Client: The target is the Radical SAM core domain of Deinococcus radiodurans tRNA-2-methylthio-N(6)-dimethylallyladenosine synthase.

Target sequence: PSGKLQAHLTIMRGCDHHCTYCIVPTTRGPQVSRHPDDILRELDMQLAAGVREVTLLGQNVNAYGVDQGAKLKGYPSFADLLRMVGASGIERVKFTTSHPMNFTEDVAAAIGETPAICEFVHLPVQSGSDRVLRRMAREYNREKYLTHIAQIKKHIPDVVLATDIIVGFPGETEEDFQDTLSLYDEVGYDSAYMFIYSPRPGTPSYKHFQDLPRELKTERLQRLIARQKDWSAR

Starting nanobody, numbered sequentially like the target: ELQLVESGGGLVQAGGSLTVSCAASWFPLRAYFMHWSRQAPGKERELVATIETTGTITYADTVKGRFTISRDNAKNTLYLQMNSLKPEDTAMYYCARSLSSTSDVDYWGQGTQVTVSG

Structure prediction before any mutation:
Amino acid sequence: PSGKLQAHLTIMRGCDHHCTYCIVPTTRGPQVSRHPDDILRELDMQLAAGVREVTLLGQNVNAYGVDQGAKLKGYPSFADLLRMVGASGIERVKFTTSHPMNFTEDVAAAIGETPAICEFVHLPVQSGSDRVLRRMAREYNREKYLTHIAQIKKHIPDVVLATDIIVGFPGETEEDFQDTLSLYDEVGYDSAYMFIYSPRPGTPSYKHFQDLPRELKTERLQRLIARQKDWSAR
Amino acid sequence: ELQLVESGGGLVQAGGSLTVSCAASWFPLRAYFMHWSRQAPGKERELVATIETTGTITYADTVKGRFTISRDNAKNTLYLQMNSLKPEDTAMYYCARSLSSTSDVDYWGQGTQVTVSG
Repeated sequence: PSGKLQAHLTIMRGCDHHCTYCIVPTTRGPQVSRHPDDILRELDMQLAAGVREVTLLGQNVNAYGVDQGAKLKGYPSFADLLRMVGASGIERVKFTTSHPMNFTEDVAAAIGETPAICEFVHLPVQSGSDRVLRRMAREYNREKYLTHIAQIKKHIPDVVLATDIIVGFPGETEEDFQDTLSLYDEVGYDSAYMFIYSPRPGTPSYKHFQDLPRELKTERLQRLIARQKDWSAR
Repeated sequence: ELQLVESGGGLVQAGGSLTVSCAASWFPLRAYFMHWSRQAPGKERELVATIETTGTITYADTVKGRFTISRDNAKNTLYLQMNSLKPEDTAMYYCARSLSSTSDVDYWGQGTQVTVSG
């Protein structure tokens, strides 16, 4: 017996999403969901070894069961997989997500009704500006993102919300950055991972967009950090 | 290997009681959506009862108040207790599992015969 109380549980590999600043599909291949019997058999082995908490792993766990745009016959939805994993006897289940489009209301419902699932939701927004989101090739806009947030709060009233924000994406104007600040205020995130855009060879954004001055990007990051501090003091 | 094995069927008089069992192998019952269905001669298969991963139970109207679905997680066994049996309850009773709340069954047992005589 390992004596290990926490473990990882892989439910898929690869990723089907493409964004202008990311190379994941190139390096890891298309998404392949793992069969639920294999997932639950591994979980049973972890439970027998004394594991009490599991983190579900995958590049975009919310897309589980829908590989290359096709629902897999004989597979549960991610929401039903959560219900199945949560009924296994595990004490705590955690996961993160990389793309808001795949976070459905049914997933929020599964989290809210399944006590073992941690009521922590990481939902990356990247930017509060529709214009910047289009340049990033994100498949959602501010309105769609806020609809998902409302669904989460409806089903999980005490949810702890976290996000990712990229500051200084090429072409970001002051107006675009203000949209990010206002979205941050509107959602009321408990935490945010904040990144300055860095050009990376091999990405579409590196090839096609002119980078912003470093000083401007740094200034915007500092303003976002200050806003986060003001929010936390409340 | 994955198996669902029903047992406990038999002949019983109208008004009597009978419990059928389903032993599951190679998967934990509690983590799946589990069902009892039945098929009478010349009729389509009918969903009788469901127990979901959350513990939520649903019964067909024809059996409400008379039948009880339950499970024993330690024995990995599903049960159907049938009371106040009627001749129209005569059927082959099947244990089944699904991976979805909307109940496309992915595995069926072989069934156990219940015959209710008047």

Consultant: Every structure and binding outcome here is a prediction, not a measurement.

Client: In the binder's CDR1, Pro28 only grazes target Asp44. Should P28T go into the affinity-maturation round?

Consultant: Yes; it seems to boost predicted binding. Thr28 hydrogen-bonds to Asp44, probably helping because it offers the carboxylate a donor that proline lacks. This variant becomes the parent, the design we build on and compare against.

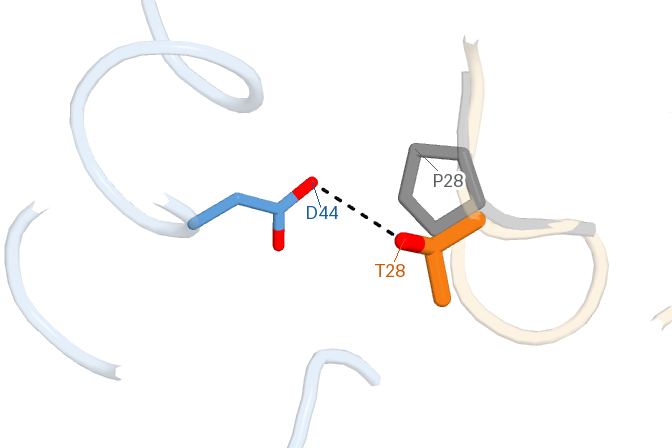
P28T beside target Asp44, with the old side chain gray, the new one orange and target residues blue. These views use one predicted model apiece and draw its polar contacts as dashes; the text goes by what most predictions agree on, which may be fewer bonds.

Client: Binder Trp26 brushes target Arg41, while Thr53 in CDR2 rests against target Arg83, Met84 and Ala87. What happens to binding if we go with W26Y and T53M?

Consultant: Predicted binding gets weaker, so the parent stays. Tyr26 makes no lasting contact, and Met53 meets the same residues as threonine. The longer side chain apparently adds little, but either replacement could be responsible.

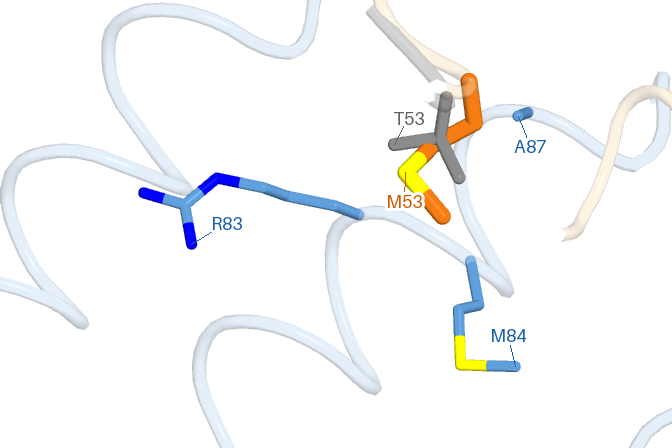
T53M with target Arg83, Met84 and Ala87.

Client: Binder Thr53 has those same neighbors, and Leu99 in CDR3 lies against target Pro36 and Pro76. If we introduce T53N and L99Y, should we expect the binder to improve?

Consultant: Yes, improvement is expected, and both carry forward. Asn53 keeps only Ala87. Tyr99 retains both prolines, adds target Gly74, Tyr75 and Met84, and hydrogen-bonds to Gly74's backbone. Binder Ser100 also bonds to target Asp80, and binder Arg30 meets target Ser88. A hydroxyl-tipped ring plausibly suits this target loop, though neither replacement is tested alone.

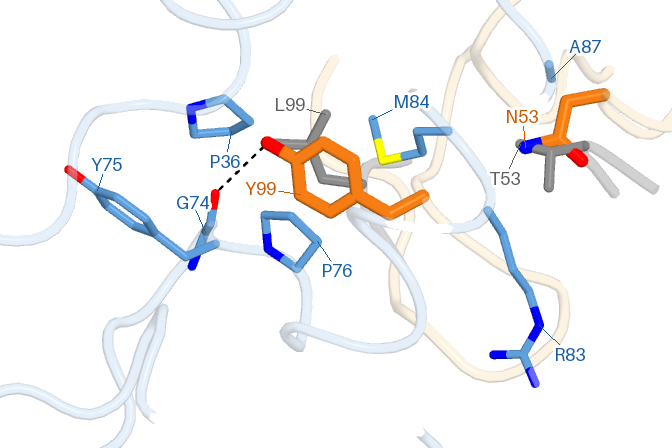
L99Y and T53N with target Pro36, Gly74, Tyr75, Pro76, Arg83, Met84 and Ala87.

Client: Binder Arg30 hydrogen-bonds to target Ala87's backbone and touches Ser88. Binder Tyr32 bonds to target Asp37 and covers Leu40 and Met84. Should R30G and Y32R go into the maturation round?

Consultant: No; they seem to undermine predicted binding severely. The variant has no reliable docked arrangement, so its contacts cannot be read. Removing two anchoring side chains together is the likely cause.

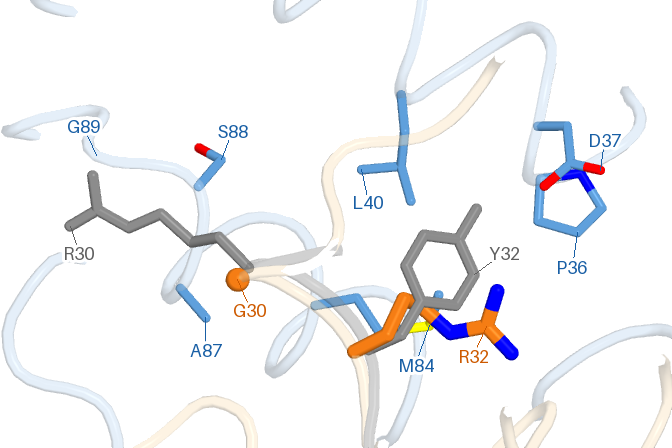
Y32R and R30G laid onto the parent's pose, near target Asp37, Leu40, Met84, Ala87 and Ser88.

Client: Binder Ala31 scarcely reaches target Leu40, Met84 and Ala87. What happens if we go with A31F?

Consultant: Predicted binding improves, making this the parent. Phe31 settles against target Leu40, Asp44 and Ser88, probably filling space between the helices that alanine leaves empty. Binder Arg30 shifts from Ala87's backbone to Ser88's and forms a salt bridge with Asp44, while binder Thr28 loses its hydrogen bond.

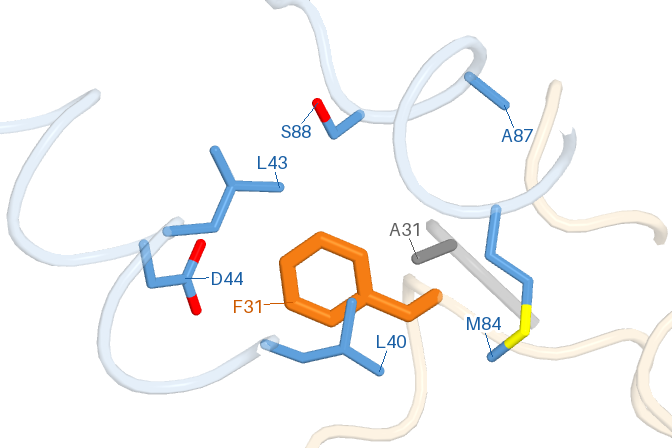
A31F among target Leu40, Leu43, Asp44, Met84, Ala87 and Ser88.

Client: With binder Phe31 against Leu40, Asp44 and Ser88, should we expect F31W to improve things?

Consultant: No, expect no meaningful change; Phe31 stays. Trp31 contacts target Asp37, Leu40 and Arg41, and binder Leu2 and Trp26 reach target Lys73 and His35, respectively. However, binder Arg30 and Tyr32 lose their hydrogen bonds to Ser88 and Asp37, so gains and losses may cancel.

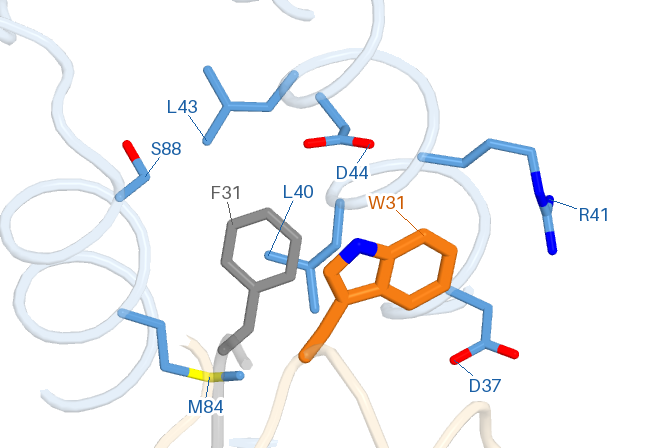
F31W among target Asp37, Leu40, Arg41, Asp44 and Ser88.

Client: Binder Phe27 makes only glancing contact with target Asp37. Should F27N go into the round?

Consultant: No; it seems to undermine modelled binding badly. Yet Asn27 hydrogen-bonds to target Asp44, and binder Trp26 and Arg97 engage Asp37. Those contacts don't explain the decline; perhaps the phenyl ring supports CDR1's shape.

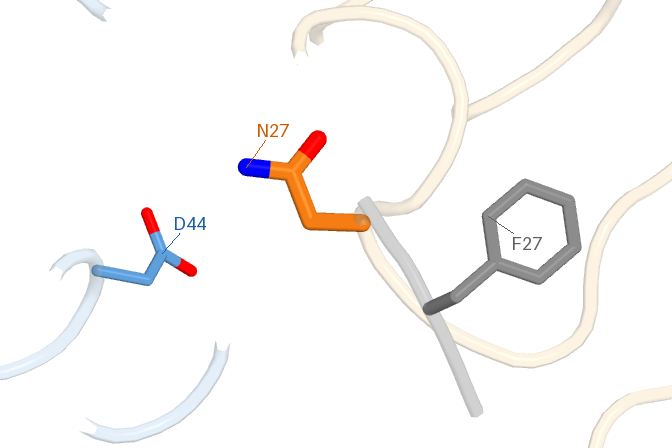
F27N near target Asp44, with the parent laid onto the new pose.

Client: Ser103 in CDR3 skims target Asp80. What happens to binding with S103D?

Consultant: It is predicted to get much weaker. Asp103 finds no stable partner, and binder Asp104 now lies near Asp80. Repulsion between an increasingly acidic loop and that carboxylate is a plausible reason.

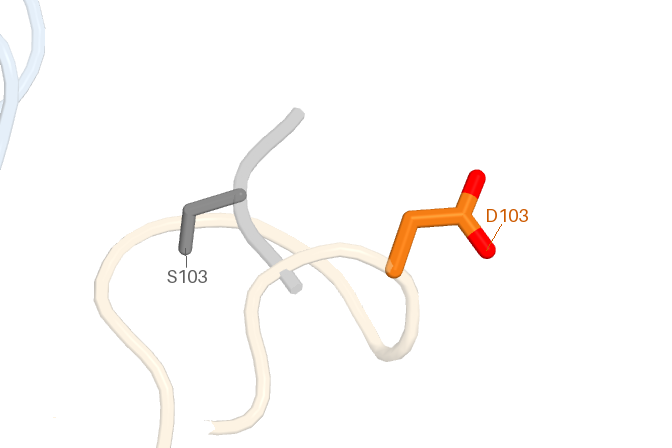
S103D with the parent laid onto the new pose and no target residue close enough to draw.

Client: Binder Tyr99 hydrogen-bonds to the backbone of target Gly74 and Tyr75, and nestles against Tyr75, Pro76, Asp80 and Met84. Binder Asp106 grazes Gly74. If we introduce Y99L and D106K, should we expect improvement?

Consultant: No, expect a steep decline. No convincing bound arrangement emerges. Leucine cannot make tyrosine's side-chain hydrogen bonds, but earlier designs dock with Leu99, so the charge reversal may contribute too.

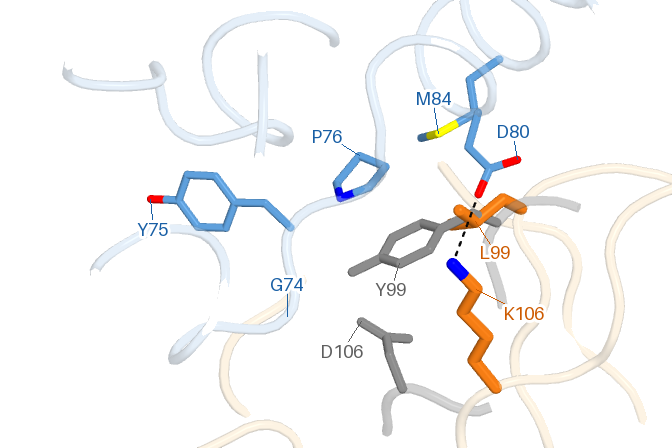
Y99L and D106K with target Gly74, Tyr75, Pro76, Asp80 and Met84.

Client: Arg97 in CDR3 lightly touches target Gly74. Should R97Y go into the round?

Consultant: No; it seems to undermine predicted binding. Tyr97 has no consistent target contact, and binder Tyr32 loses its bond to target Asp37. Arg97 pairs with Asp37 in the starting design and several variants, so positive charge probably suits this spot.

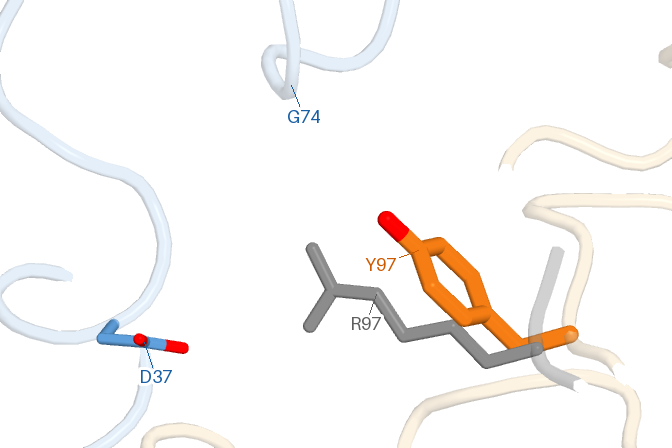
R97Y with target Asp37 and Gly74.

Client: Binder Phe27 brushes target Asp37, while binder Arg30 holds target Asp44 and Ser88's backbone. What happens if we go with F27P and R30G?

Consultant: Computed binding gets far weaker. Neither new residue keeps hold of the target, although binder Arg97 gains a salt bridge to Asp37. Losing Arg30's polar contacts, distorting CDR1, or both could explain it.

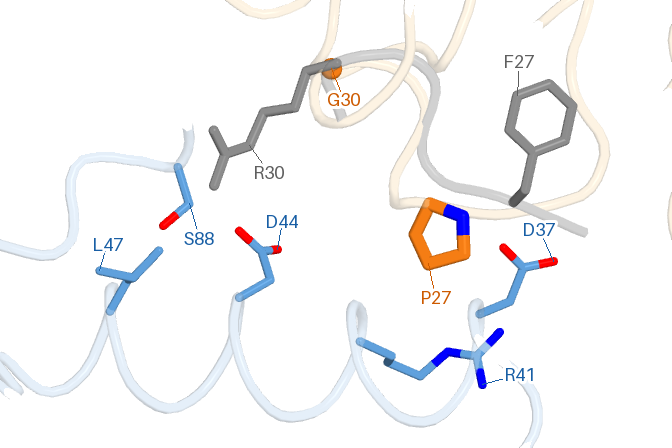
R30G and F27P with target Asp37, Arg41, Asp44, Leu47 and Ser88.

Client: Binder Tyr32 bonds to target Asp37 and covers Leu40 and Met84; binder Ser100 bonds to target Asp80. Should we expect Y32T and S100T to improve the binder?

Consultant: No, expect a large decline. Thr32 hardly reaches Leu40, and Thr100 leans against Asp80 and Met84 without the hydrogen bond. Binder Tyr99 loses part of its grip, including the Gly74 bond, and new polar contacts from binder Thr28 and Arg97 don't compensate. Threonine is probably too short to do Tyr32's job, though the replacements' effects cannot be separated.

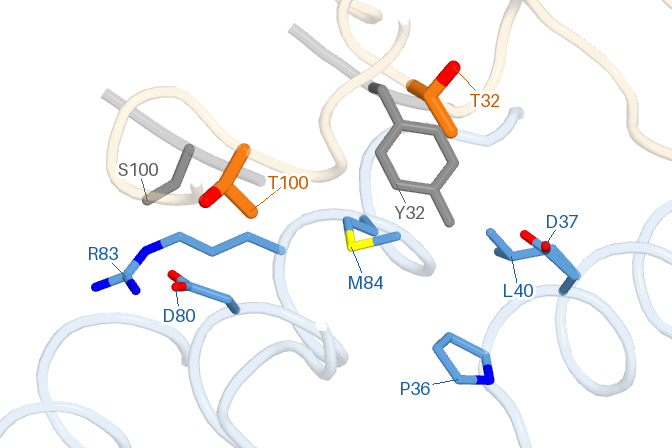
Y32T and S100T with target Pro36, Asp37, Leu40, Asp80, Arg83 and Met84.

Client: In the parent, Trp26 just reaches target Asp37, and Thr28 grazes target Asp44. Should W26G and T28I go into the round?

Consultant: Yes; together they seem to boost predicted binding, and both join the parent. Gly26 brushes target Asp37 and Arg41, Ile28 lies against Arg41 and Asp44, and binder Arg97 forms its Asp37 salt bridge. Isoleucine may cover the hydrocarbon parts of those charged side chains while glycine lets the loop settle, but neither earns the credit alone.

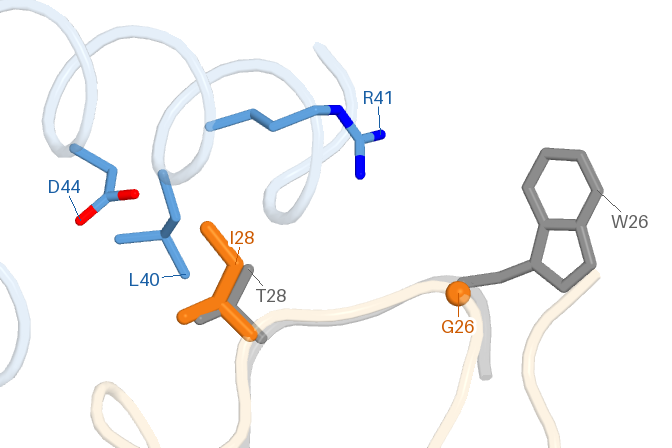
T28I and W26G with target Leu40, Arg41 and Asp44.

Client: Binder Phe27 still only skims target Asp37. What happens with F27K?

Consultant: Predicted binding gets much weaker, so Phe27 stays. Lys27 finds no lasting partner, binder Ile28 trades target Asp44 for Asp37, and binder Tyr99 adds contact with target Gly74. As with asparagine, lost support for CDR1 is a possible reason.

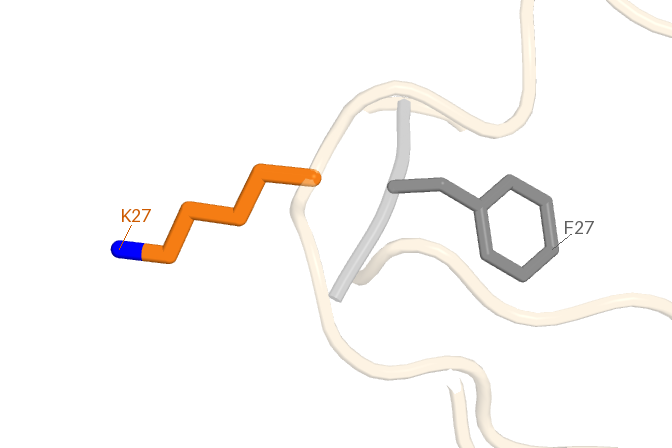
F27K with the parent laid onto the new pose and no target residue near enough to show.

Client: Which variant ranks highest overall?

Consultant: The one carrying W26G, P28I, A31F, T53N and L99Y relative to the start. Its predicted binding is far better, and its interface is modelled with confidence.

Its sequence: ELQLVESGGGLVQAGGSLTVSCAASGFILRFYFMHWSRQAPGKERELVATIENTGTITYADTVKGRFTISRDNAKNTLYLQMNSLKPEDTAMYYCARSYSSTSDVDYWGQGTQVTVSG

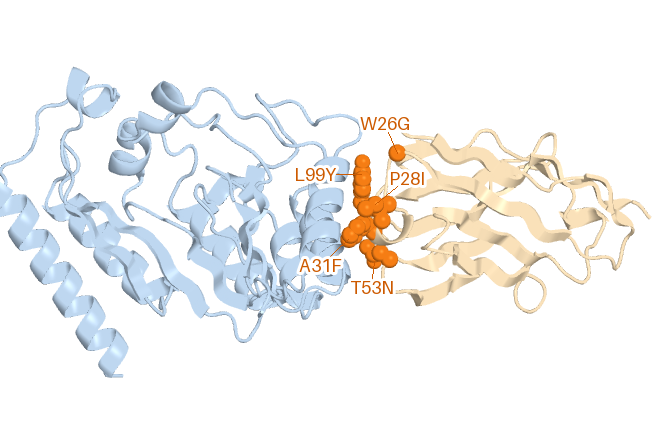
The whole final complex, with the target pale blue, the binder pale orange and side chains differing from the start as orange spheres.

Client: What does this target want from a binder?

Consultant: The predictions favor aromatic rings over target Leu40, Met84 and Pro76, surrounded by partners for the target's aspartates. In CDR1, that means phenylalanine or tryptophan at 31, Tyr32 bonding to Asp37, Arg30 pairing with Asp44, and Ile28 against the helix, accompanied by Gly26. In CDR3, they favor Tyr99 bonding to the target loop's backbone, Arg97 facing Asp37, and Ser100's small hydroxyl side chain meeting Asp80.

They disfavor extra negative charge near target Asp80, and variants that strip the binder's anchors at 30, 32 or 99, though those losses all come paired with other replacements. They also favor keeping binder Phe27: it hardly touches the target, yet every variant lacking it is predicted to bind far worse.